Student: What is the target?

Tutor: A polymerase beta domain protein from an unclassified Parcubacteria group bacterium, possibly just one domain of it.

Student: Here are the sequences, the binder being a 77-residue miniprotein.

Target: MDKANLTKEQKEKIIAAMRSCGAVVGYLFGSYARGTANLRSDIDVAVVFPYEMAVESQENRVEDIRNNLEKIFGADKVDVINAGTIKNPLLLYLATLGEGVVLFADNVSIKNSVAARALRDFEDTEYLRHIQSASLKKLFA

Starting binder: MNELIKEMFELALMYMFPPDEETLKYVVRKAKKALKRHGVDSPEAIRKLEEVMMKHPELSDELKEYAKEVFEKVLSQ

The predicted pose of the binder on its target:
Amino acid sequence: MDKANLTKEQKEKIIAAMRSCGAVVGYLFGSYARGTANLRSDIDVAVVFPYEMAVESQENRVEDIRNNLEKIFGADKVDVINAGTIKNPLLLYLATLGEGVVLFADNVSIKNSVAARALRDFEDTEYLRHIQSASLKKLFA
Amino acid sequence: MNELIKEMFELALMYMFPPDEETLKYVVRKAKKALKRHGVDSPEAIRKLEEVMMKHPELSDELKEYAKEVFEKVLSQ
């Protein structure tokens, strides 16, 4: 009932904030990417930086992006993750191949490398996640 | 309330394989927002929810330990 979508202008503002902080690939994921968002939903985005940017700098840039987007969309309305450094296979997969929508890719080689890692890591861990997920599905079905 | 418990375990599951600092931060932010949406935003209410979740007989001790870590981070903030 309280369905929400991002306008073209809002997506352009998200892309601009990502680029201004040095990101070369940007994704939308979560409920806005799935088309199931409402007005209470978080805006979930993921970014990737150039290979040569130090990890500490990338962490600072992620925080800068989040702060800038919160000025636009409201406090606590935005989550930003670094898809280039996230080690967790489920979160990486969801943000990219699972439900992620590419907002922009100024570096296609980096985008493809992240996607390849996302798939590999997700497949390597699927058995263990399936066991735990099946327990949750059974319990809350 | 059942939906909140499911969501909290799903967040713990996400963190579990393998845990890393950036994922923990993400999961904690999501957990705090979920708790707030469901009106479970006082330390006392959060601790009661945690207690209910830790007594769940069909979920693994390992998943419960990761859920406990998420709750500890939520309460420390």
């Amino acid at each position: 009932m309280d369905k929400a979508n991002l306008t073209k202008e809002q997506k352009e503002k998200i892309i601009a904030a990502m680029r201004s902080c040095g990101a070369v690939v940007g994704y939308l994921f979560g409920s806005y990417a799935r088309g199931t968002a409402n007005l209470r939903s978080d805006i979930d985005v993921a970014v990737v930086f150039p290979y040569e940017m130090a990890v500490e700098s990338q962490e600072n840039r992620v925080e800068d992006i989040r702060n800038n987007l919160e000025k636009i969309f409201g406090a606590d309305k935005v989550d930003v993750i670094n898809a280039g450094t996230i080690k967790n296979p489920l979160l990486l997969y969801l943000a990219t191949l699972g439900e992620g929508v590419v907002l922009f890719a100024d570096n296609v080689s980096i985008k493809n490398s992240v996607a390849a890692r996302a798939l590999r890591d997700f497949e390597d861990t699927e058995y263990l996640r399936h066991i735990q997920s099946a327990s949750l599905k059974k319990l809350f079905a | 309330m059942n939906e909140l418990i499911k969501e909290m375990f799903e967040l713990a599951l996400m963190y579990m394989f393998p845990p890393d600092e950036e994922t923990l931060k993400y999961v904690v932010r999501k957990a705090k927002k979920a708790l707030k949406r469901h009106g479970v935003d006082s330390p006392e209410a959060i601790r009661k929810l945690e207690e209910v979740m830790m007594k769940h007989p069909e979920l693994s001790d390992e998943l419960k330990e990761y859920a406990k870590e998420v709750f500890e981070k939520v309460l420390s903030q």

Where does it sit?

Tutor: Across the target's Asp42, Asp44, Asp76 and Asp79, the stretch from Ile81 to Leu91, and the helical end from Leu128 to Phe140. All structures and binding effects here, however believable, are computed rather than measured.

Student: The first round tries Glu58→Ala, at a binder loop residue resting on target Leu139. What's the effect on binding?

Tutor: Neutral, as predicted. Alanine makes no lasting contact, so that touch seems dispensable. The starting binder remains our working design.

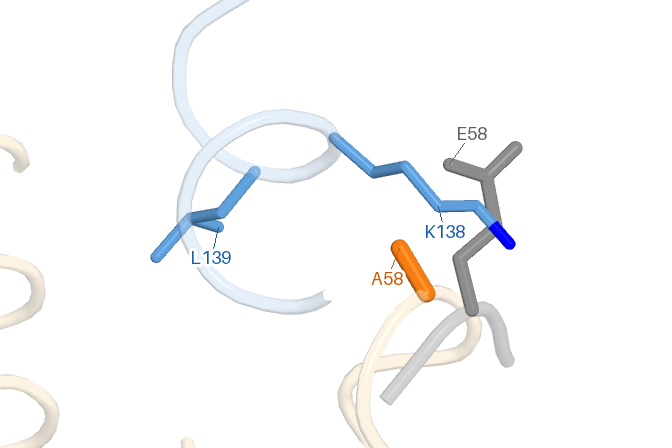
Glu58→Ala near target Lys138 and Leu139, with the old side chain gray, the new one orange and target residues blue. Dashes in these pictures mark polar contacts in a single prediction; only those that persist from model to model count as bonds in the text.

Student: How would you rate His56→Asn? This loop histidine also lies against target Leu139.

Tutor: Most likely neutral, by prediction. Asparagine only grazes Leu139, suggesting the ring adds little.

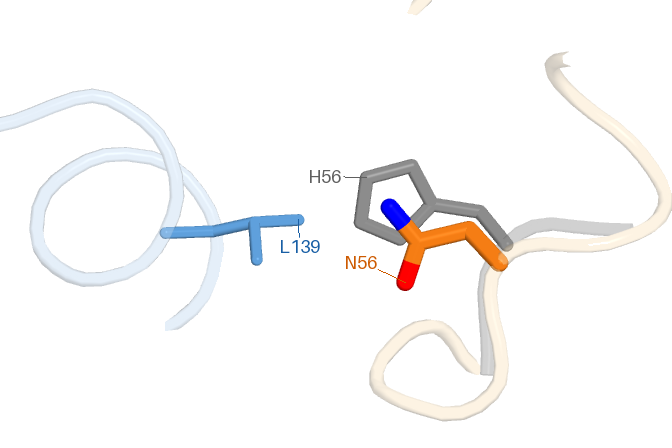
His56→Asn beside target Leu139.

Student: Imagine changing only Leu63→Val, in helix 4, where leucine brushes target Gln132 and Leu136. How would affinity compare?

Tutor: Predicted affinity is roughly unchanged. The shorter valine loses contacts that were already marginal.

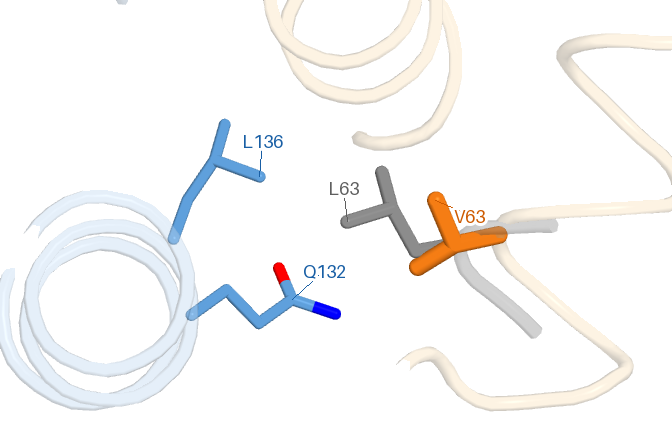
Leu63→Val near target Gln132 and Leu136.

Student: How does combining His56→Asn, Glu58→Gly and Leu63→Glu stack up, at those same positions by target Leu139, Gln132 and Leu136?

Tutor: Roughly level in the model. Asn56 lies on Leu139, Gly58 skims the surface, and Glu63 hydrogen-bonds to target Ser135. This edge appears tolerant, and the working design stands.

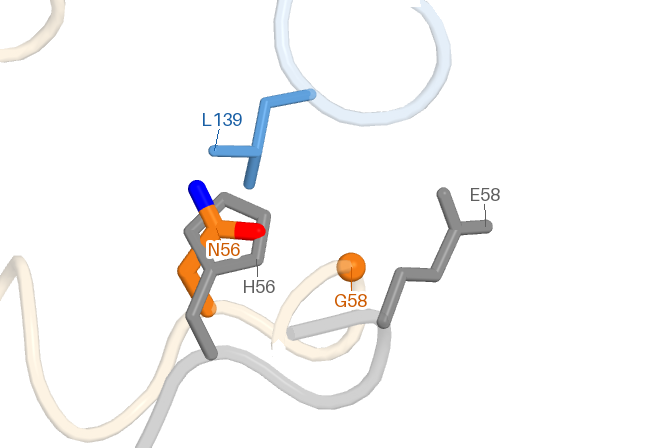
Glu58→Gly and His56→Asn around target Leu139.

Student: What's the effect of Phe9→Tyr, Glu10→Asp and Ser60→Gly together? In helix 1, Phe9 contacts target Leu136 and Phe140, and Glu10 grazes Leu136. Loop residue Ser60 hydrogen-bonds to target Gln132.

Tutor: The predicted effect is neutral. Tyr9 retains only Leu136, Asp10 still grazes it, and glycine gives up the hydrogen bond. That bond also vanishes in the first three rounds, so it probably matters little.

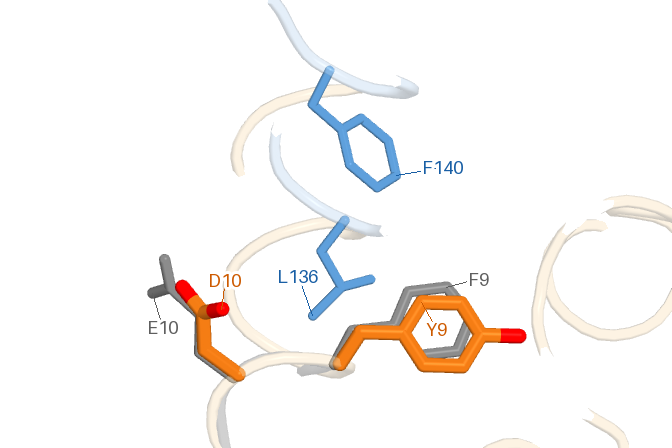
Phe9→Tyr and Glu10→Asp near target Leu136 and Phe140.

Student: Rate Tyr26→Leu, in helix 2. Tyrosine nestles against target Phe29, Asp79, Ile81 and Leu91, and hydrogen-bonds to Asp44.

Tutor: Probably neutral, the model says. Leucine loses Phe29 and Asp44 but keeps the others, so nonpolar bulk may be enough. Tyrosine stays.

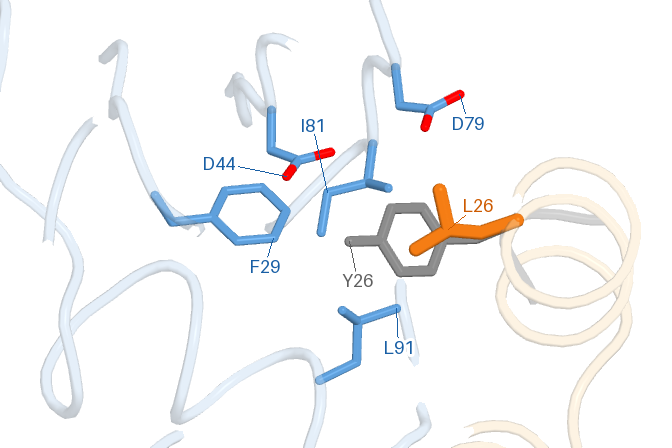
Tyr26→Leu among target Phe29, Asp44, Asp79, Ile81 and Leu91.

Student: Suppose the only replacement is Lys33→Arg, further along helix 2. Lysine forms salt bridges with target Asp42 and Asp79 and hydrogen-bonds to the backbone of Asp76.

Tutor: Predicted affinity is higher. Arginine keeps those interactions and adds a salt bridge to Asp76, plausibly because its broad guanidinium group can span several carboxylates. It enters the working design.

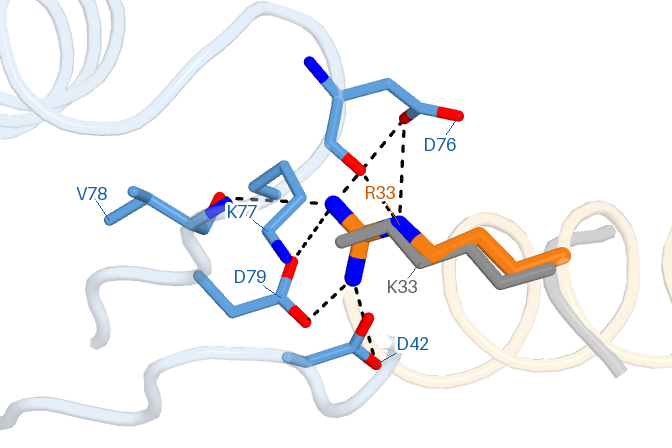
Lys33→Arg facing target Asp42, Asp76 and Asp79.

Student: How does Arg33→Trp compare, replacing the arginine that bridges those aspartates?

Tutor: It falls behind in predicted binding, and the model cannot place the binder reliably. A bulky, uncharged ring presumably suits the acidic cluster poorly.

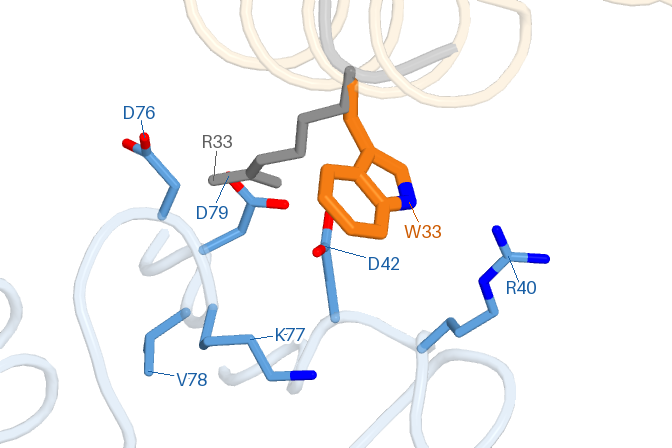
Arg33→Trp near target Asp42, Asp76 and Asp79.

Student: And the effect of Arg33→Asp, at the same cluster?

Tutor: Negative, by prediction. The position loses its salt bridges and puts a like charge near target Asp42, which probably repels it. Binder Tyr26 also loses its bond to target Asp44. Arginine stays.

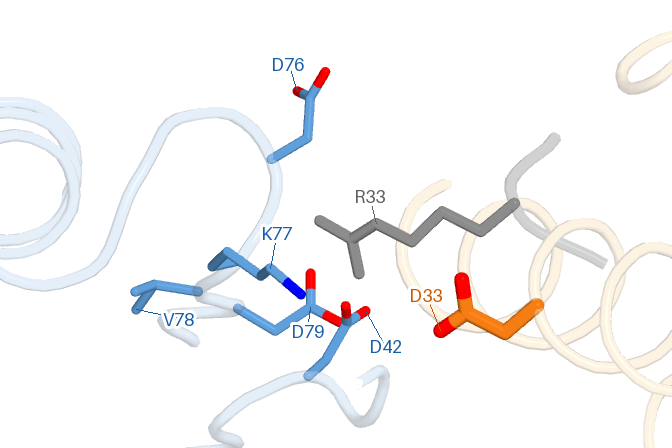
Arg33→Asp near target Asp42, Asp76 and Asp79.

Student: Rate Leu13→Ile, in helix 1, where leucine meets target Gln132 and Ser133.

Tutor: Most likely neutral in the model. Isoleucine keeps Gln132 and trades Ser133 for Leu136, apparently an even exchange. We keep leucine.

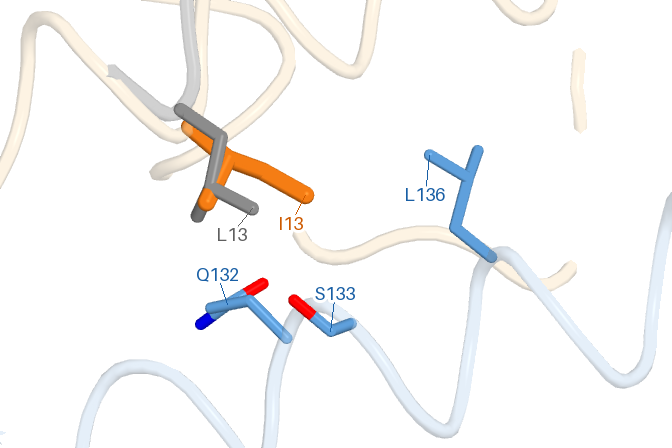
Leu13→Ile beside target Gln132, Ser133 and Leu136.

Student: Imagine Phe9→Leu, Tyr26→Lys and Lys30→Leu together. Phe9 touches target Leu136, Tyr26 sits by Ile81 and Leu91, and Lys30, in helix 2, pairs with Asp42, Asp44 and Asp79.

Tutor: Expected affinity is far lower, with no dependable placement of the binder. Putting charge against nonpolar residues while removing it from the aspartates could explain this, but no single replacement can be blamed. None is kept.

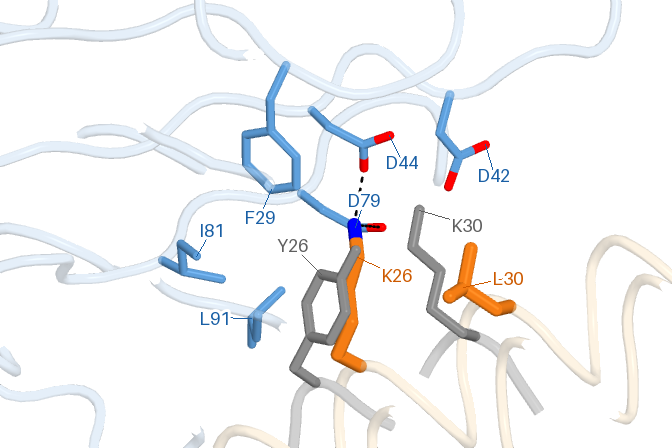
Tyr26→Lys and Lys30→Leu near target Phe29, Asp42, Asp44, Asp79, Ile81 and Leu91.

Student: How do Glu10→Lys, Glu22→Gln and Leu59→Phe stack up? Glu10 grazes target Leu136, and loop residue Leu59 contacts Leu136 and Leu139. Glu22, in helix 2, touches target Ile86 and hydrogen-bonds to Thr85 and the Asn82 backbone.

Tutor: Ahead, by prediction. Lys10 reaches target Leu139 and Phe140, Gln22 preserves glutamate's contacts, and Phe59 covers target Ser135, Lys138 and Leu139. Better packing around the target's end may help, though the credit can't be divided. All three join the working design.

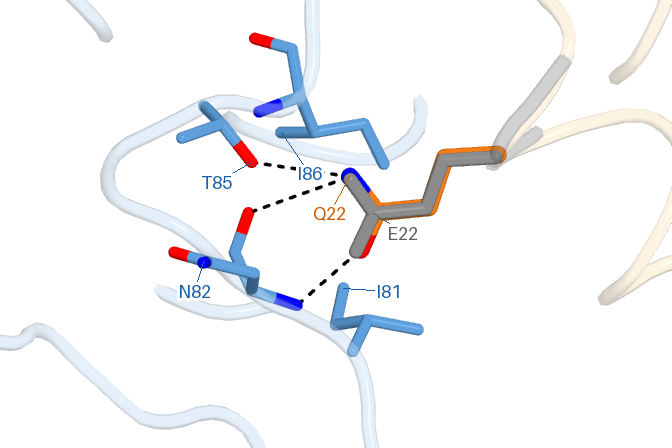
Glu22→Gln beside target Asn82, Thr85 and Ile86.

Student: What's the effect of Lys10→Arg, Phe17→Gln and Arg33→Ile? Lys10 lies on target Leu139 and Phe140, and Arg33 bridges the aspartates. Phe17, ending helix 1, contacts target Leu90, Leu128, Arg129 and Gln132, and its backbone bonds to Asn88.

Tutor: Strongly negative, as computed. Arg10 keeps lysine's contacts, Gln17 retains only Asn88 and Leu90, and Ile33 hardly reaches Asp42. The lost salt bridges are a likely contributor, given earlier rounds, but aren't isolated here.

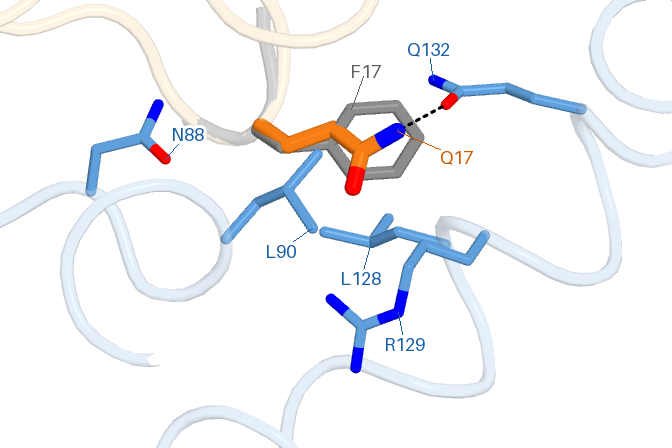
Phe17→Gln near target Asn88, Leu90, Leu128, Arg129 and Gln132.

Student: Rate Lys6→Glu, Arg33→Lys and Tyr66→Arg together. Lys6, in helix 1, touches target Leu139, Arg33 holds the aspartates, and Tyr66, in helix 4, has no regular partner.

Tutor: Predicted to be about neutral. Binder Glu6 and Arg66 make no lasting contact, while Lys33 bridges target Asp42 and Asp79 but not Asp76. Positive charge there may matter more than which residue supplies it. The working design is unchanged.

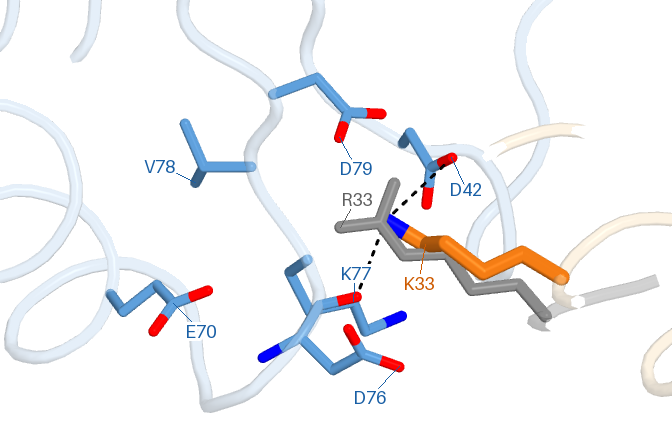
Arg33→Lys facing target Asp42, Asp76 and Asp79.

Student: Picture Gln22→Leu alone. Glutamine bonds to target Thr85 and the Asn82 backbone, and leans on Ile86.

Tutor: Predicted affinity is lower. Leucine loses all of that and only brushes target Glu59. Unlike glutamate or glutamine, its side chain cannot hydrogen-bond, the likely reason. Glutamine stays.

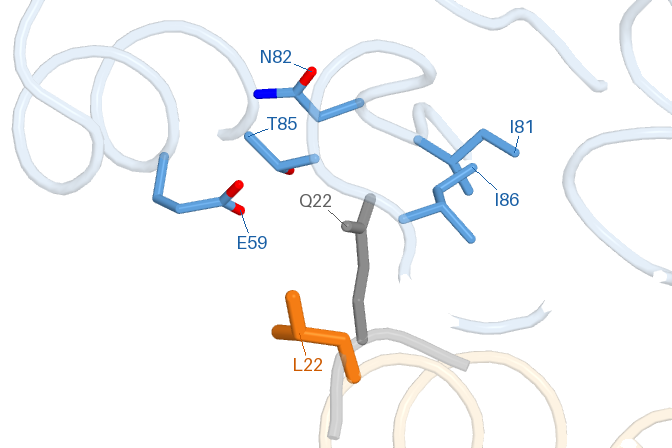
Gln22→Leu near target Glu59, Asn82, Thr85 and Ile86.

Student: Where does Met14→Ile stand? This helix 1 methionine contacts target Leu91, and its backbone bonds to Asn88.

Tutor: Ahead in predicted binding. Isoleucine keeps both and adds target Leu94 and Phe140, so its branched shape may fill this nonpolar patch better. Binder Arg37 also gains a salt bridge with target Asp42. The working design takes Ile14.

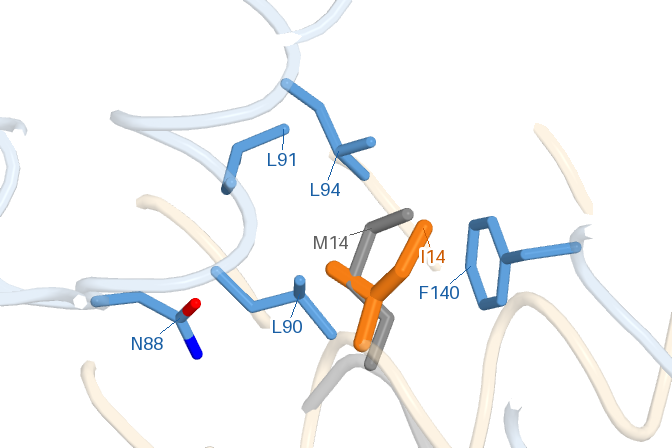
Met14→Ile among target Asn88, Leu90, Leu91, Leu94 and Phe140.

Student: What's the effect of Tyr15→Phe, next door, where tyrosine only skims target Asn88?

Tutor: Neutral, the model says. Phenylalanine skims it too, so the hydroxyl seems unimportant for binding.

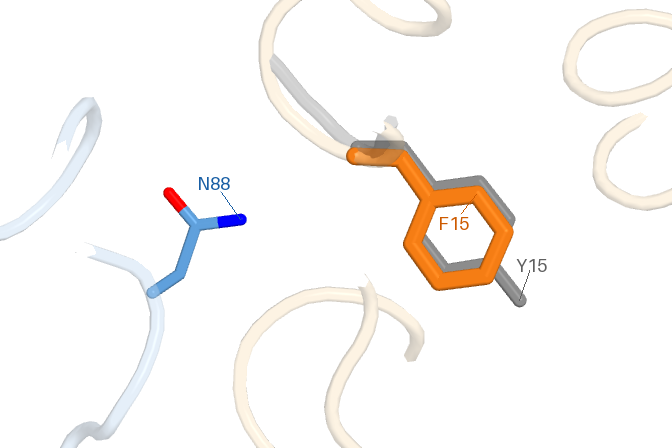
Tyr15→Phe beside target Asn88.

Student: Rate Phe17→Asn. The ring now contacts target Leu90, Thr125, Leu128, Arg129 and Gln132, with the backbone bonded to Asn88.

Tutor: Most likely neutral, by prediction. Asparagine keeps Asn88 and Leu90 and hydrogen-bonds to Arg129 and Gln132, perhaps offsetting the lost packing. A ring looks optional here, though the working design keeps it.

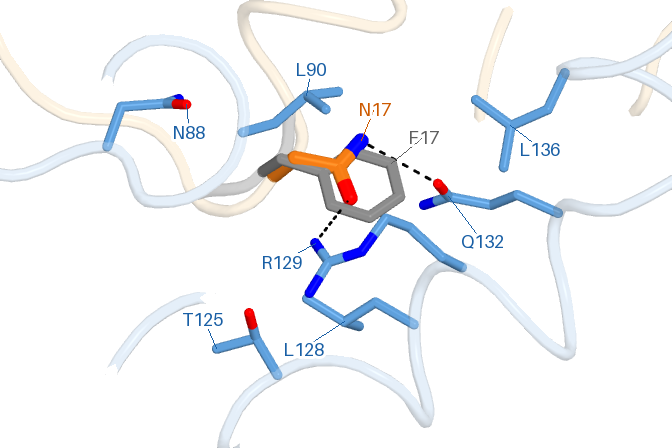
Phe17→Asn near target Asn88, Leu90, Arg129 and Gln132.

Student: Imagine only Pro18→Gly, in the loop after helix 1. Proline rests on target Pro89, and its backbone bonds to Asn88.

Tutor: Predicted affinity is far higher, and glycine is adopted. It keeps the Asn88 bond but loses Pro89, while binder Phe17 loses its own bond to Asn88. The contacts don't explain the gain; glycine might let the loop settle with less strain.

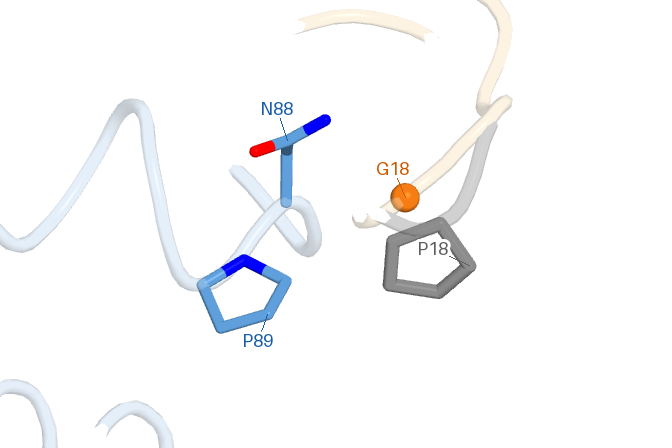
Pro18→Gly beside target Asn88 and Pro89.

Student: Which design is best overall?

Tutor: That one, carrying Glu10→Lys, Met14→Ile, Pro18→Gly, Glu22→Gln, Lys33→Arg and Leu59→Phe. It is predicted to bind far better than the start, with a confidently modelled interface.

Final binder: MNELIKEMFKLALIYMFGPDEQTLKYVVRKAKRALKRHGVDSPEAIRKLEEVMMKHPEFSDELKEYAKEVFEKVLSQ

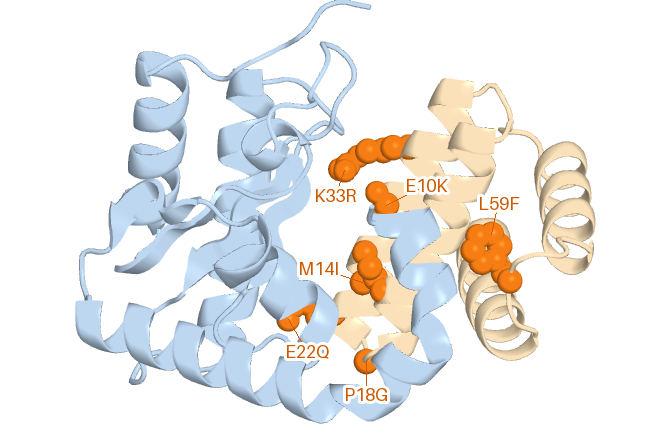
The final complex, with the target pale blue, the binder pale orange and side chains that differ from the start as orange spheres.

Student: So what does this target want?

Tutor: The predictions favor positive charge facing its aspartate cluster, especially arginine at binder position 33, with Lys30 and Arg37 alongside. They favor a hydrogen-bonding side chain at 22 for target Asn82 and Thr85, isoleucine at 14 against target Leu91, Leu94 and Phe140, and glycine at 18 beside target Asn88.

Binder position 26 accepts tyrosine or leucine, 13 leucine or isoleucine, and 17 phenylalanine or asparagine. Lys10 and Phe59 cover target Leu139, though their support comes only jointly with Gln22. Binder positions 15, 56, 58 and 63 look forgiving.

The predictions argue against acidic or nonpolar residues at 33, leucine at 22, and the combination of leucine at 9, lysine at 26 and leucine at 30.